# Residue replacements in a minibinder against Puccinia CipC-like protein

The target was a CipC-like antibiotic response protein from Puccinia, possibly a single domain of it. The site was a largely helical surface, with I30, L34, Y41 and A103 among its nonpolar or aromatic residues and E33, E48 and R99 among its charged ones.

Target sequence: MGFFDHESEERKQYEDFNDFAPIREHKSKISHELISGAAAYEAAKSWEDHKKRNGEPEDHAKAKEIAAGIAGAFVDRMVETHGLDYIDREKAKREARERVESAIDSNGY

The starting binder had 65 residues and met the target through two helices and their connecting loop.

Starting sequence: SSKERYRRSLKAMIRLLEAVIRRLERIIKEGEEKGDDPIIVAILKQFLKDTKESLKETKEELAAV

Predicted complex (target, then binder):
């Protein structure tokens, strides 16, 4: 489950947005932005759990690699789960990875 | 009309962005109160900042139409 959990206000609002048949550019832009941000958030939560189970990574670069991989996987999952074939999946993955990597850099890994 | 559809699309974007902002503000507030991992809070704050900028841009675009 995640940021767009079934029955959440955000999920309902996303469904309403799509029901209004928005123009393709708007649909792509907002889905892209929301998916990349949500994936980064979910990756950070999963990353925290990974550290608790496996310990701190060997170095800063490894921490970023693991967390970025998790972020990419969440983008794939969200695209597949919500049928978001119309977004640029690779761009969304890049942006999600960048958010996680930047947060790790800023917060001392 | 095409203009009406365009305006309707922007209004739908605004509603969605506002809902996302409300959720992010709640999660951030709860995370700070619970002492969540600073990395998680930082990601949420950047997501909120980006989403607010998108909302501002979308409202400006709607006003210009």
């Amino acid at each position: 489950m995640g940021f767009f959990d079934h029955e959440s206000e955000e999920r309902k609002q996303y469904e309403d947005f799509n029901d209004f048949a928005p123009i393709r550019e708007h649909k792509s832009k907002i889905s892209h932005e929301l998916i990349s941000g949500a994936a980064a958030y979910e990756a950070a939560k999963s990353w925290e759990d990974h550290k608790k189970r496996n310990g701190e990574p060997e170095d800063h670069a490894k921490a970023k690699e693991i967390a970025a991989g998790i972020a990419g996987a969440f983008v794939d999952r969200m695209v597949e789960t919500h049928g978001l074939d119309y977004i640029d999946r690779e761009k969304a993955k890049r942006e999600a990875r960048e958010r996680v990597e930047s947060a790790i850099d800023s917060n001392g890994y | 009309s095409s203009k009406e559809r365009y305006r309707r699309s922007l209004k739908a974007m605004i509603r969605l962005l506002e809902a996302v902002i409300r959720r992010l503000e709640r999660i951030i507030k709860e995370g700070e109160e619970k002492g969540d991992d600073p990395i998680i809070v930082a990601i949420l704050k950047q997501f909120l900042k980006d989403t607010k900028e998108s909302l501002k841009e979308t409202k400006e675009e709607l006003a210009a139409v």

All structures and binding effects here were computed, not measured. Replacements always refer to the binder, and each mutant was compared with the best design so far.

## L16E/L17P

In the first helix, L16 lay against target Q13, Y14, F17, I30 and L34, and L17 against I30. The mutant was a far poorer predicted binder and could not be placed reliably on the target. Glutamate probably put charge into a mostly nonpolar patch, while proline may have disrupted the helix.

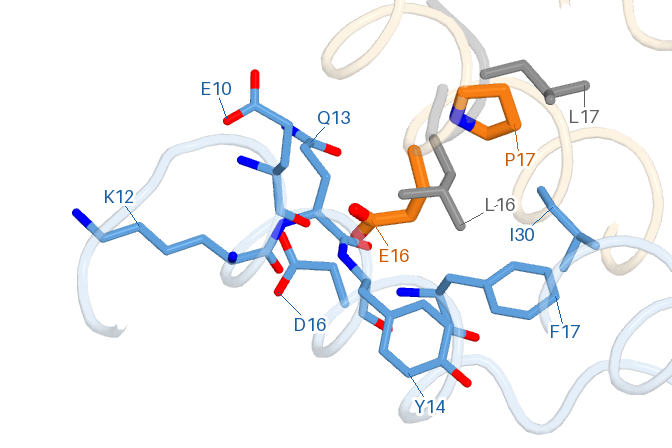
L16E/L17P overlaid on the earlier pose near target Q13, Y14, F17 and I30, with old side chains gray, new ones orange and target residues blue. Here and below, any dashes link polar atoms that lie close in one sampled model; the text counts only contacts that most of the models share.

## R23F/D50E

R23 touched target F3 and E10, forming a hydrogen bond to the backbone of F3 and a salt bridge with E10. In the second helix, D50 paired with target R99. Predicted affinity was much lower, and the binding mode became uncertain. Phenylalanine could supply neither of arginine's polar interactions, whereas D50E at least preserved charge.

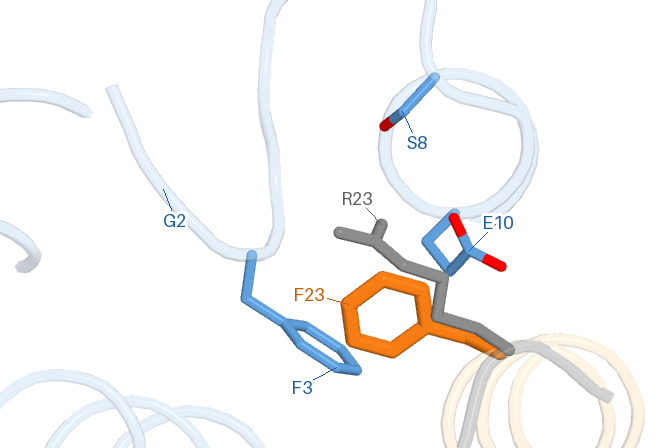
R23F overlaid on the earlier pose near target F3 and E10.

## L17F/R23H

These replacements altered the contact of L17 with target I30 and those of R23 with target F3 and E10. By the model, the mutant was much less likely to bind, with no dependable pose. Histidine is short and mostly neutral, so it may have failed to engage E10. Phenylalanine could also have crowded I30.

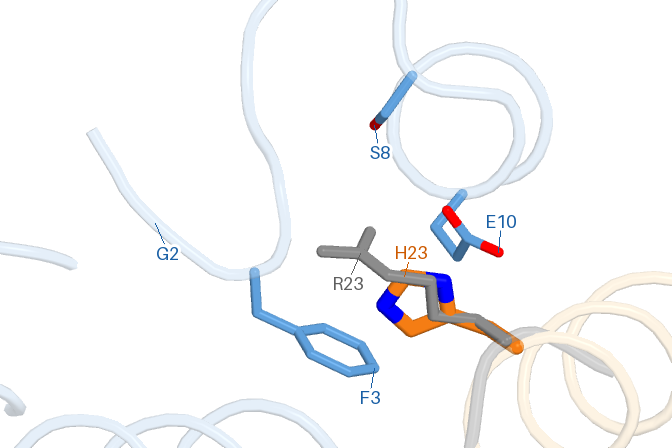
R23H overlaid on the earlier pose near target F3 and E10.

## R23H/I39F

Histidine again replaced the arginine beside target E10, this time with a change at I39, which rested on target A103, I104 and N107. The pair was computed to be strongly unfavorable. No convincing complex emerged, so the effect of a rigid ring at position 39 could not be separated from the loss of arginine.

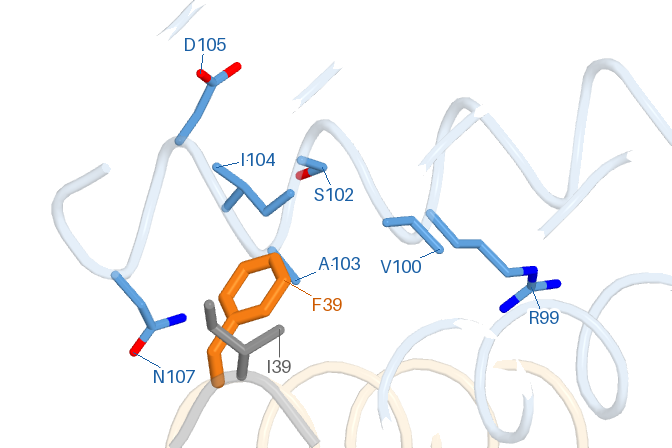
I39F overlaid on the earlier pose near target A103, I104 and N107.

## R23E/I40L

R23 was the partner of target E10, and I40 sat against target Y41, A44 and K45. Predicted affinity fell sharply, and the binder had no settled position. A negative charge near E10 seemed a likelier cause than exchanging isoleucine for its isomer, though neither was tested alone.

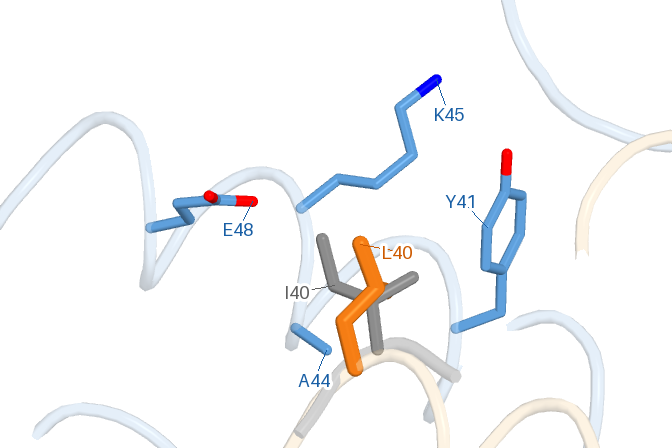
I40L beside target Y41, A44, K45 and E48.

## I39M/F47T

Both positions lay in the second helix, I39 on target A103, I104 and N107, and F47 across target F3, L34, G37 and A38. This was a much poorer predicted binder, without a trustworthy pose. Glycine and alanine leave room for a large ring, and small, polar threonine probably left that space unfilled.

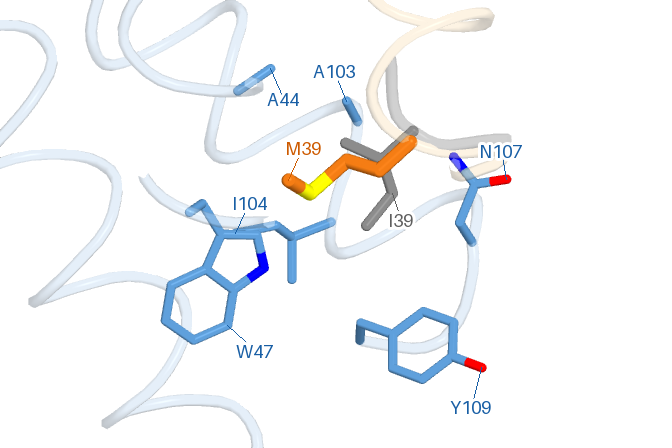
I39M beside target A44, W47, A103, I104 and N107.

## R15F/D50E

R15 leaned on target F20, and D50 formed a salt bridge with target R99. The model judged the mutant less likely to bind. E50 kept the bridge, but F15 touched target Q13 instead of F20. Binder M13 gained target K27, while binder Y6 and S9 lost target H26. A shift of the first helix may have been the cost.

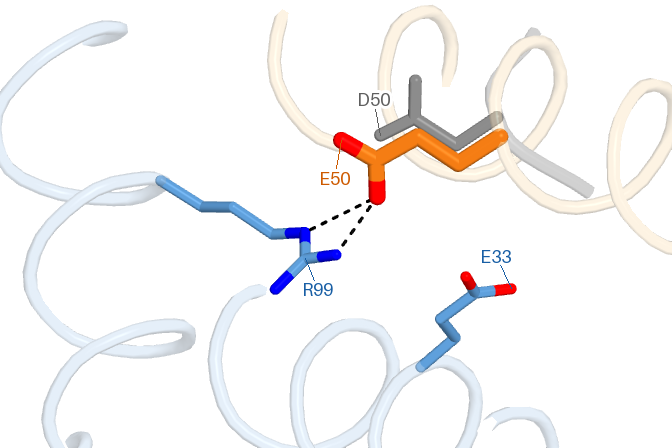
D50E beside target E33 and R99.

## M13L/R23E

M13 reached target F17, H26 and I30, while R23 engaged target F3 and E10. The replacements were computed to be highly unfavorable. L13 retained only I30, E23 retained only its packing on F3, and binder S9 came away from target P22 and H26. Shorter reach and the missing salt bridge plausibly both loosened the first helix.

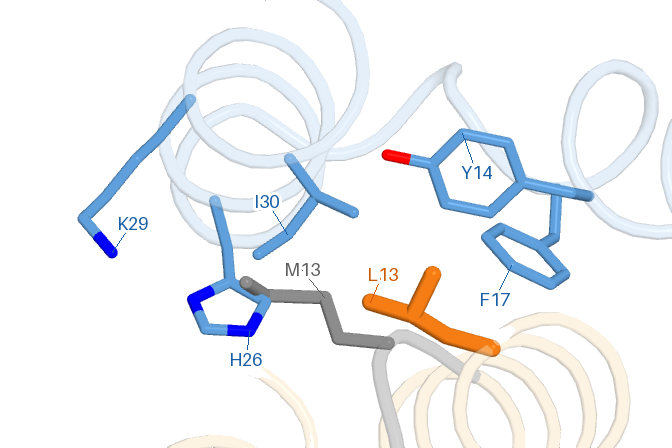
M13L beside target F17, H26 and I30.

## A12S/R23L

A12 nestled against target F17 and F20, and R23 supplied the charge opposite target E10. Predicted affinity was far lower, with no reliable arrangement of the two chains. The pair may have mismatched both surfaces, putting a hydroxyl against aromatic rings and a hydrocarbon beside an acid.

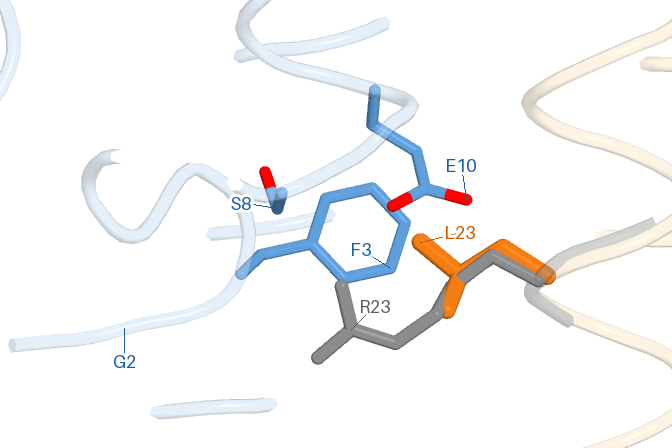
R23L overlaid on the earlier pose near target F3 and E10.

## R22K/R23E

The neighboring arginines R22 and R23 formed salt bridges with target E9 and E10, respectively. The mutant was far less likely to bind, by the model. K22 found no lasting partner, E23 touched only target F3, and binder S9 lost target P22 and H26. Charge reversal at position 23 probably suited this acidic stretch poorly, and lysine did not take over the bridge to E9.

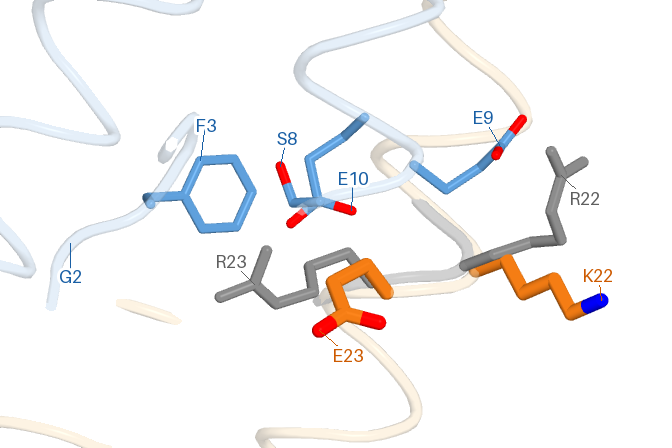
R22K/R23E beside target F3, E9 and E10.

## R22N/I40Y

R22 paired with target E9, and I40 contacted target Y41, A44 and K45. The result was a poorer predicted binder. Y40 kept the same neighbors, but N22 made no persistent contact. Binder A19 gained target E10, while binder A12 and L16 lost target F20 and I30, respectively. The missing salt bridge or the bulkier tyrosine could have displaced the first helix.

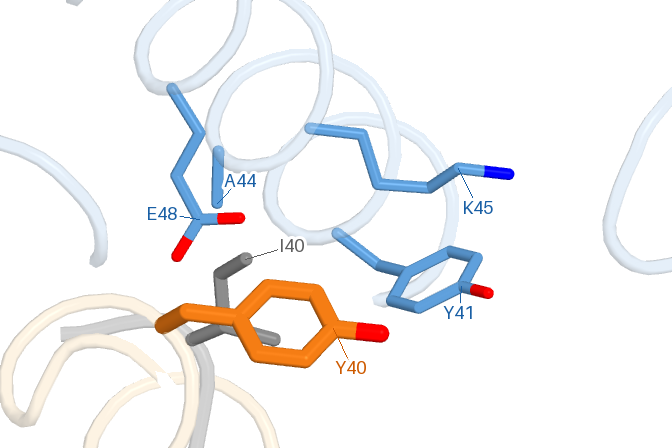
I40Y beside target Y41, A44, K45 and E48.

## R23T/F47V

R23 and F47 both touched target F3, with R23 also reaching target E10 and F47 covering target L34, G37 and A38. Shortening both was computed to be very unfavorable and left the pose unresolved. As with threonine earlier, valine at position 47 was probably too small, although the arginine was lost too.

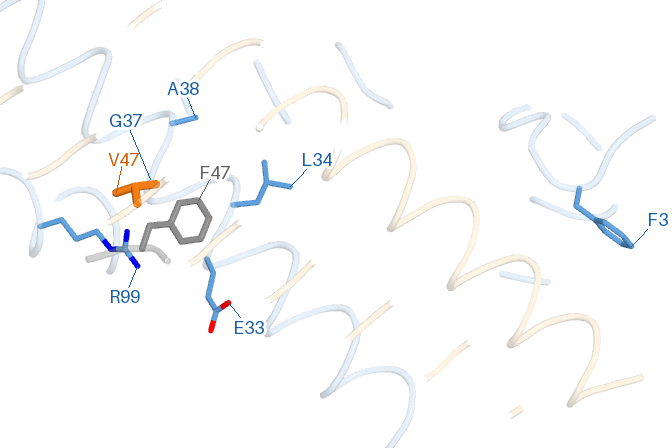
F47V beside target F3, L34, G37 and A38.

## R22E/R23F

This mutant replaced both arginines that paired with target E9 and E10. Predicted affinity dropped steeply, and no credible pose remained. Two positive charges gave way to an acid and an aromatic ring, which probably turned local attraction into repulsion. The starting sequence was still the best design so far.

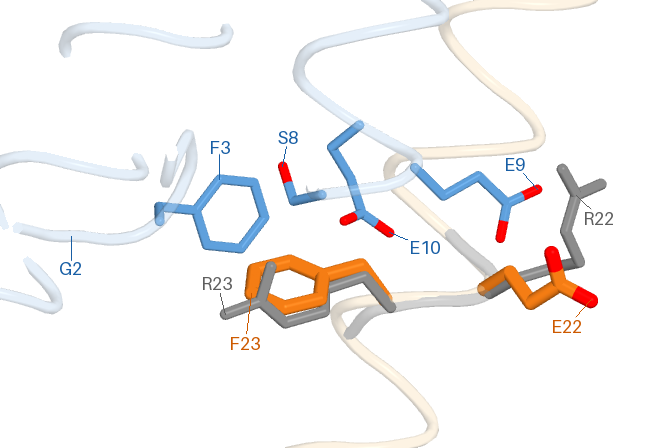
R22E/R23F overlaid on the earlier pose near target F3, E9 and E10.

## S9E/A42F

S9 touched target P22, I23 and H26, hydrogen bonding to H26 and the backbone of I23. In the second helix, A42 only grazed target A103 and N107. The mutant was a better predicted binder, and both replacements were carried forward.

F42 lay against target A103, S106 and N107, apparently covering surface that alanine could scarcely reach. E9 touched target F20 and formed a salt bridge with target R24. Binder Y6 moved from target I23 and H26 to R24, L10 lost target H26, and M13 gained target K27. Binder D50 also came close to the like-charged target E33. Either the added packing or the new charge pair could have outweighed these costs.

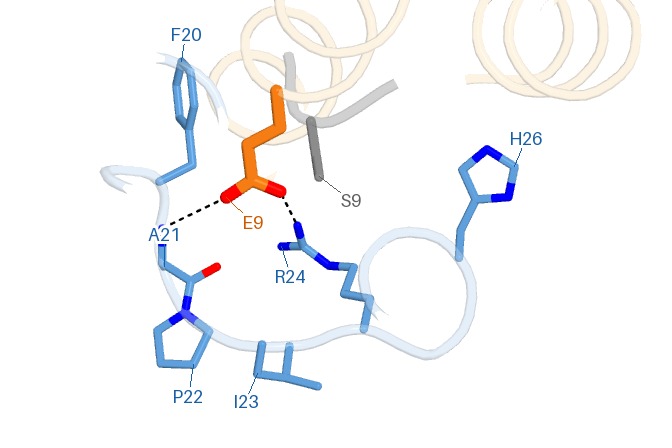
S9E beside target F20, I23, R24 and H26.

## G31E/K34R

Near the end of the first helix, neither G31 nor K34 had a consistent target contact. Predicted affinity was higher than for S9E/A42F, and this mutant became the best design so far.

E31 just brushed target Y41, and R34 still had no regular partner. Binder I27 picked up contact with target F3, but R23 lost its hydrogen bond to that residue's backbone and I43 lost target Y41. The contacts did not explain the gain. Replacing flexible glycine may have steadied the helix.

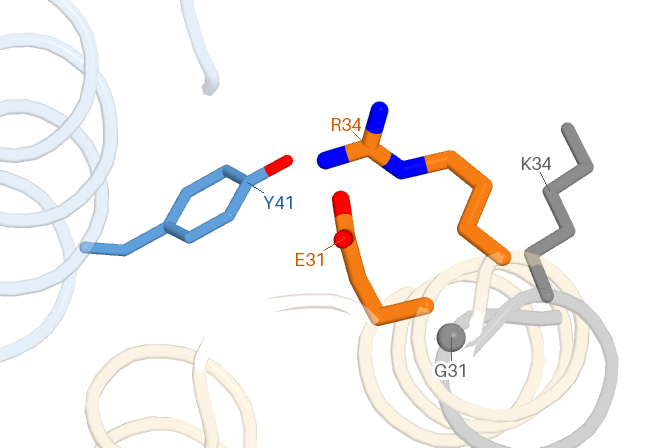
G31E/K34R near target Y41.

## R23K/D36A

By now R23 only rested against target F3 and E10, without its original polar bonds. In the loop, D36 sat near the like-charged target E48. By the model, the mutant was more likely to bind, and both replacements were kept.

K23 had no stable contact, and A36 lightly touched E48. Binder D37 no longer had an unfavorable charge contact with E48. Binder E31 now packed against and hydrogen bonded to target Y41, although R34 approached the like-charged target K52. Relief of repulsion around E48 was a plausible explanation. Lysine, unlike the earlier replacements of R23, preserved positive charge, but the background had also changed, so its own contribution was unknown.

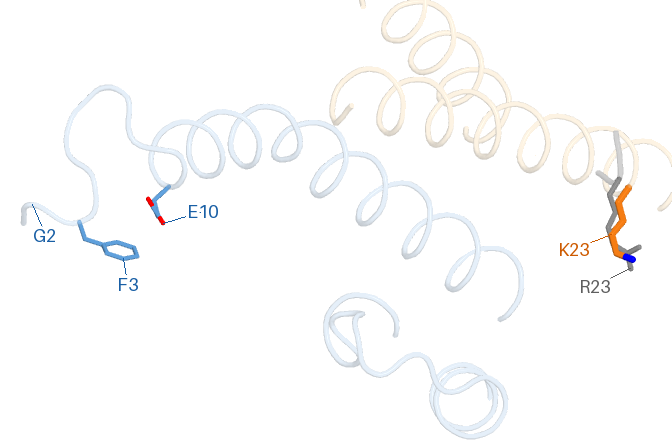
R23K near target G2, F3 and E10.

## The final design

The best design overall carried S9E/R23K/G31E/K34R/D36A/A42F. It was a far better predicted binder than the start, with a confidently modelled interface.

Final sequence: SSKERYRRELKAMIRLLEAVIRKLERIIKEEEERGADPIIVFILKQFLKDTKESLKETKEELAAV

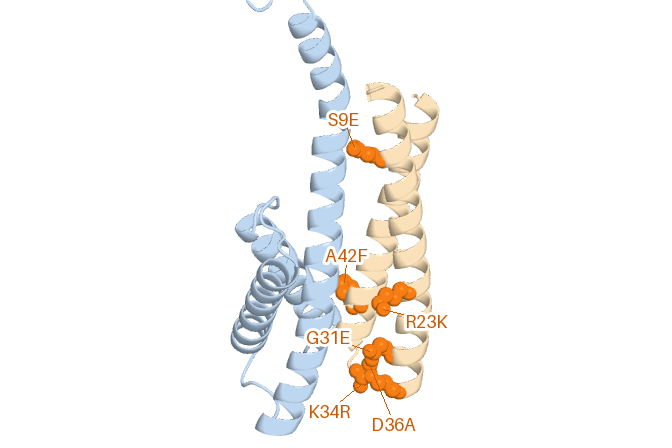
The final complex, with the target pale blue, the binder pale orange and side chains that differ from the start as orange spheres.

## What the predictions favored for this target

The predictions favored a broad nonpolar face. In the first helix, binder M13, L16, L17 and V20 covered the target from I23 to L34. In the second, I39, I40, I43 and L44 met the surface around target Y41, A44 and A103. Large aromatic side chains suited position 47, over target L34 and G37, and position 42, against target A103, S106 and N107.

Complementary polar groups bordered this face. Binder E31 hydrogen bonded to target Y41, while R34, D37, D50 and E57 paired with target E48, K51, R99 and K29, respectively. A small neutral residue appeared to suit position 36. Binder E9 ended up against target I23, so its earlier bridge to target R24 did not seem essential.

The predictions argued against charge or proline at positions 16 and 17, small side chains at 47, and extra acid near target E48. Positive charge at 23 was the safest choice, as every mutant lacking it was a far poorer predicted binder, although K23 held no lasting contact. Because all replacements came in pairs, these preferences for individual positions remained inferences.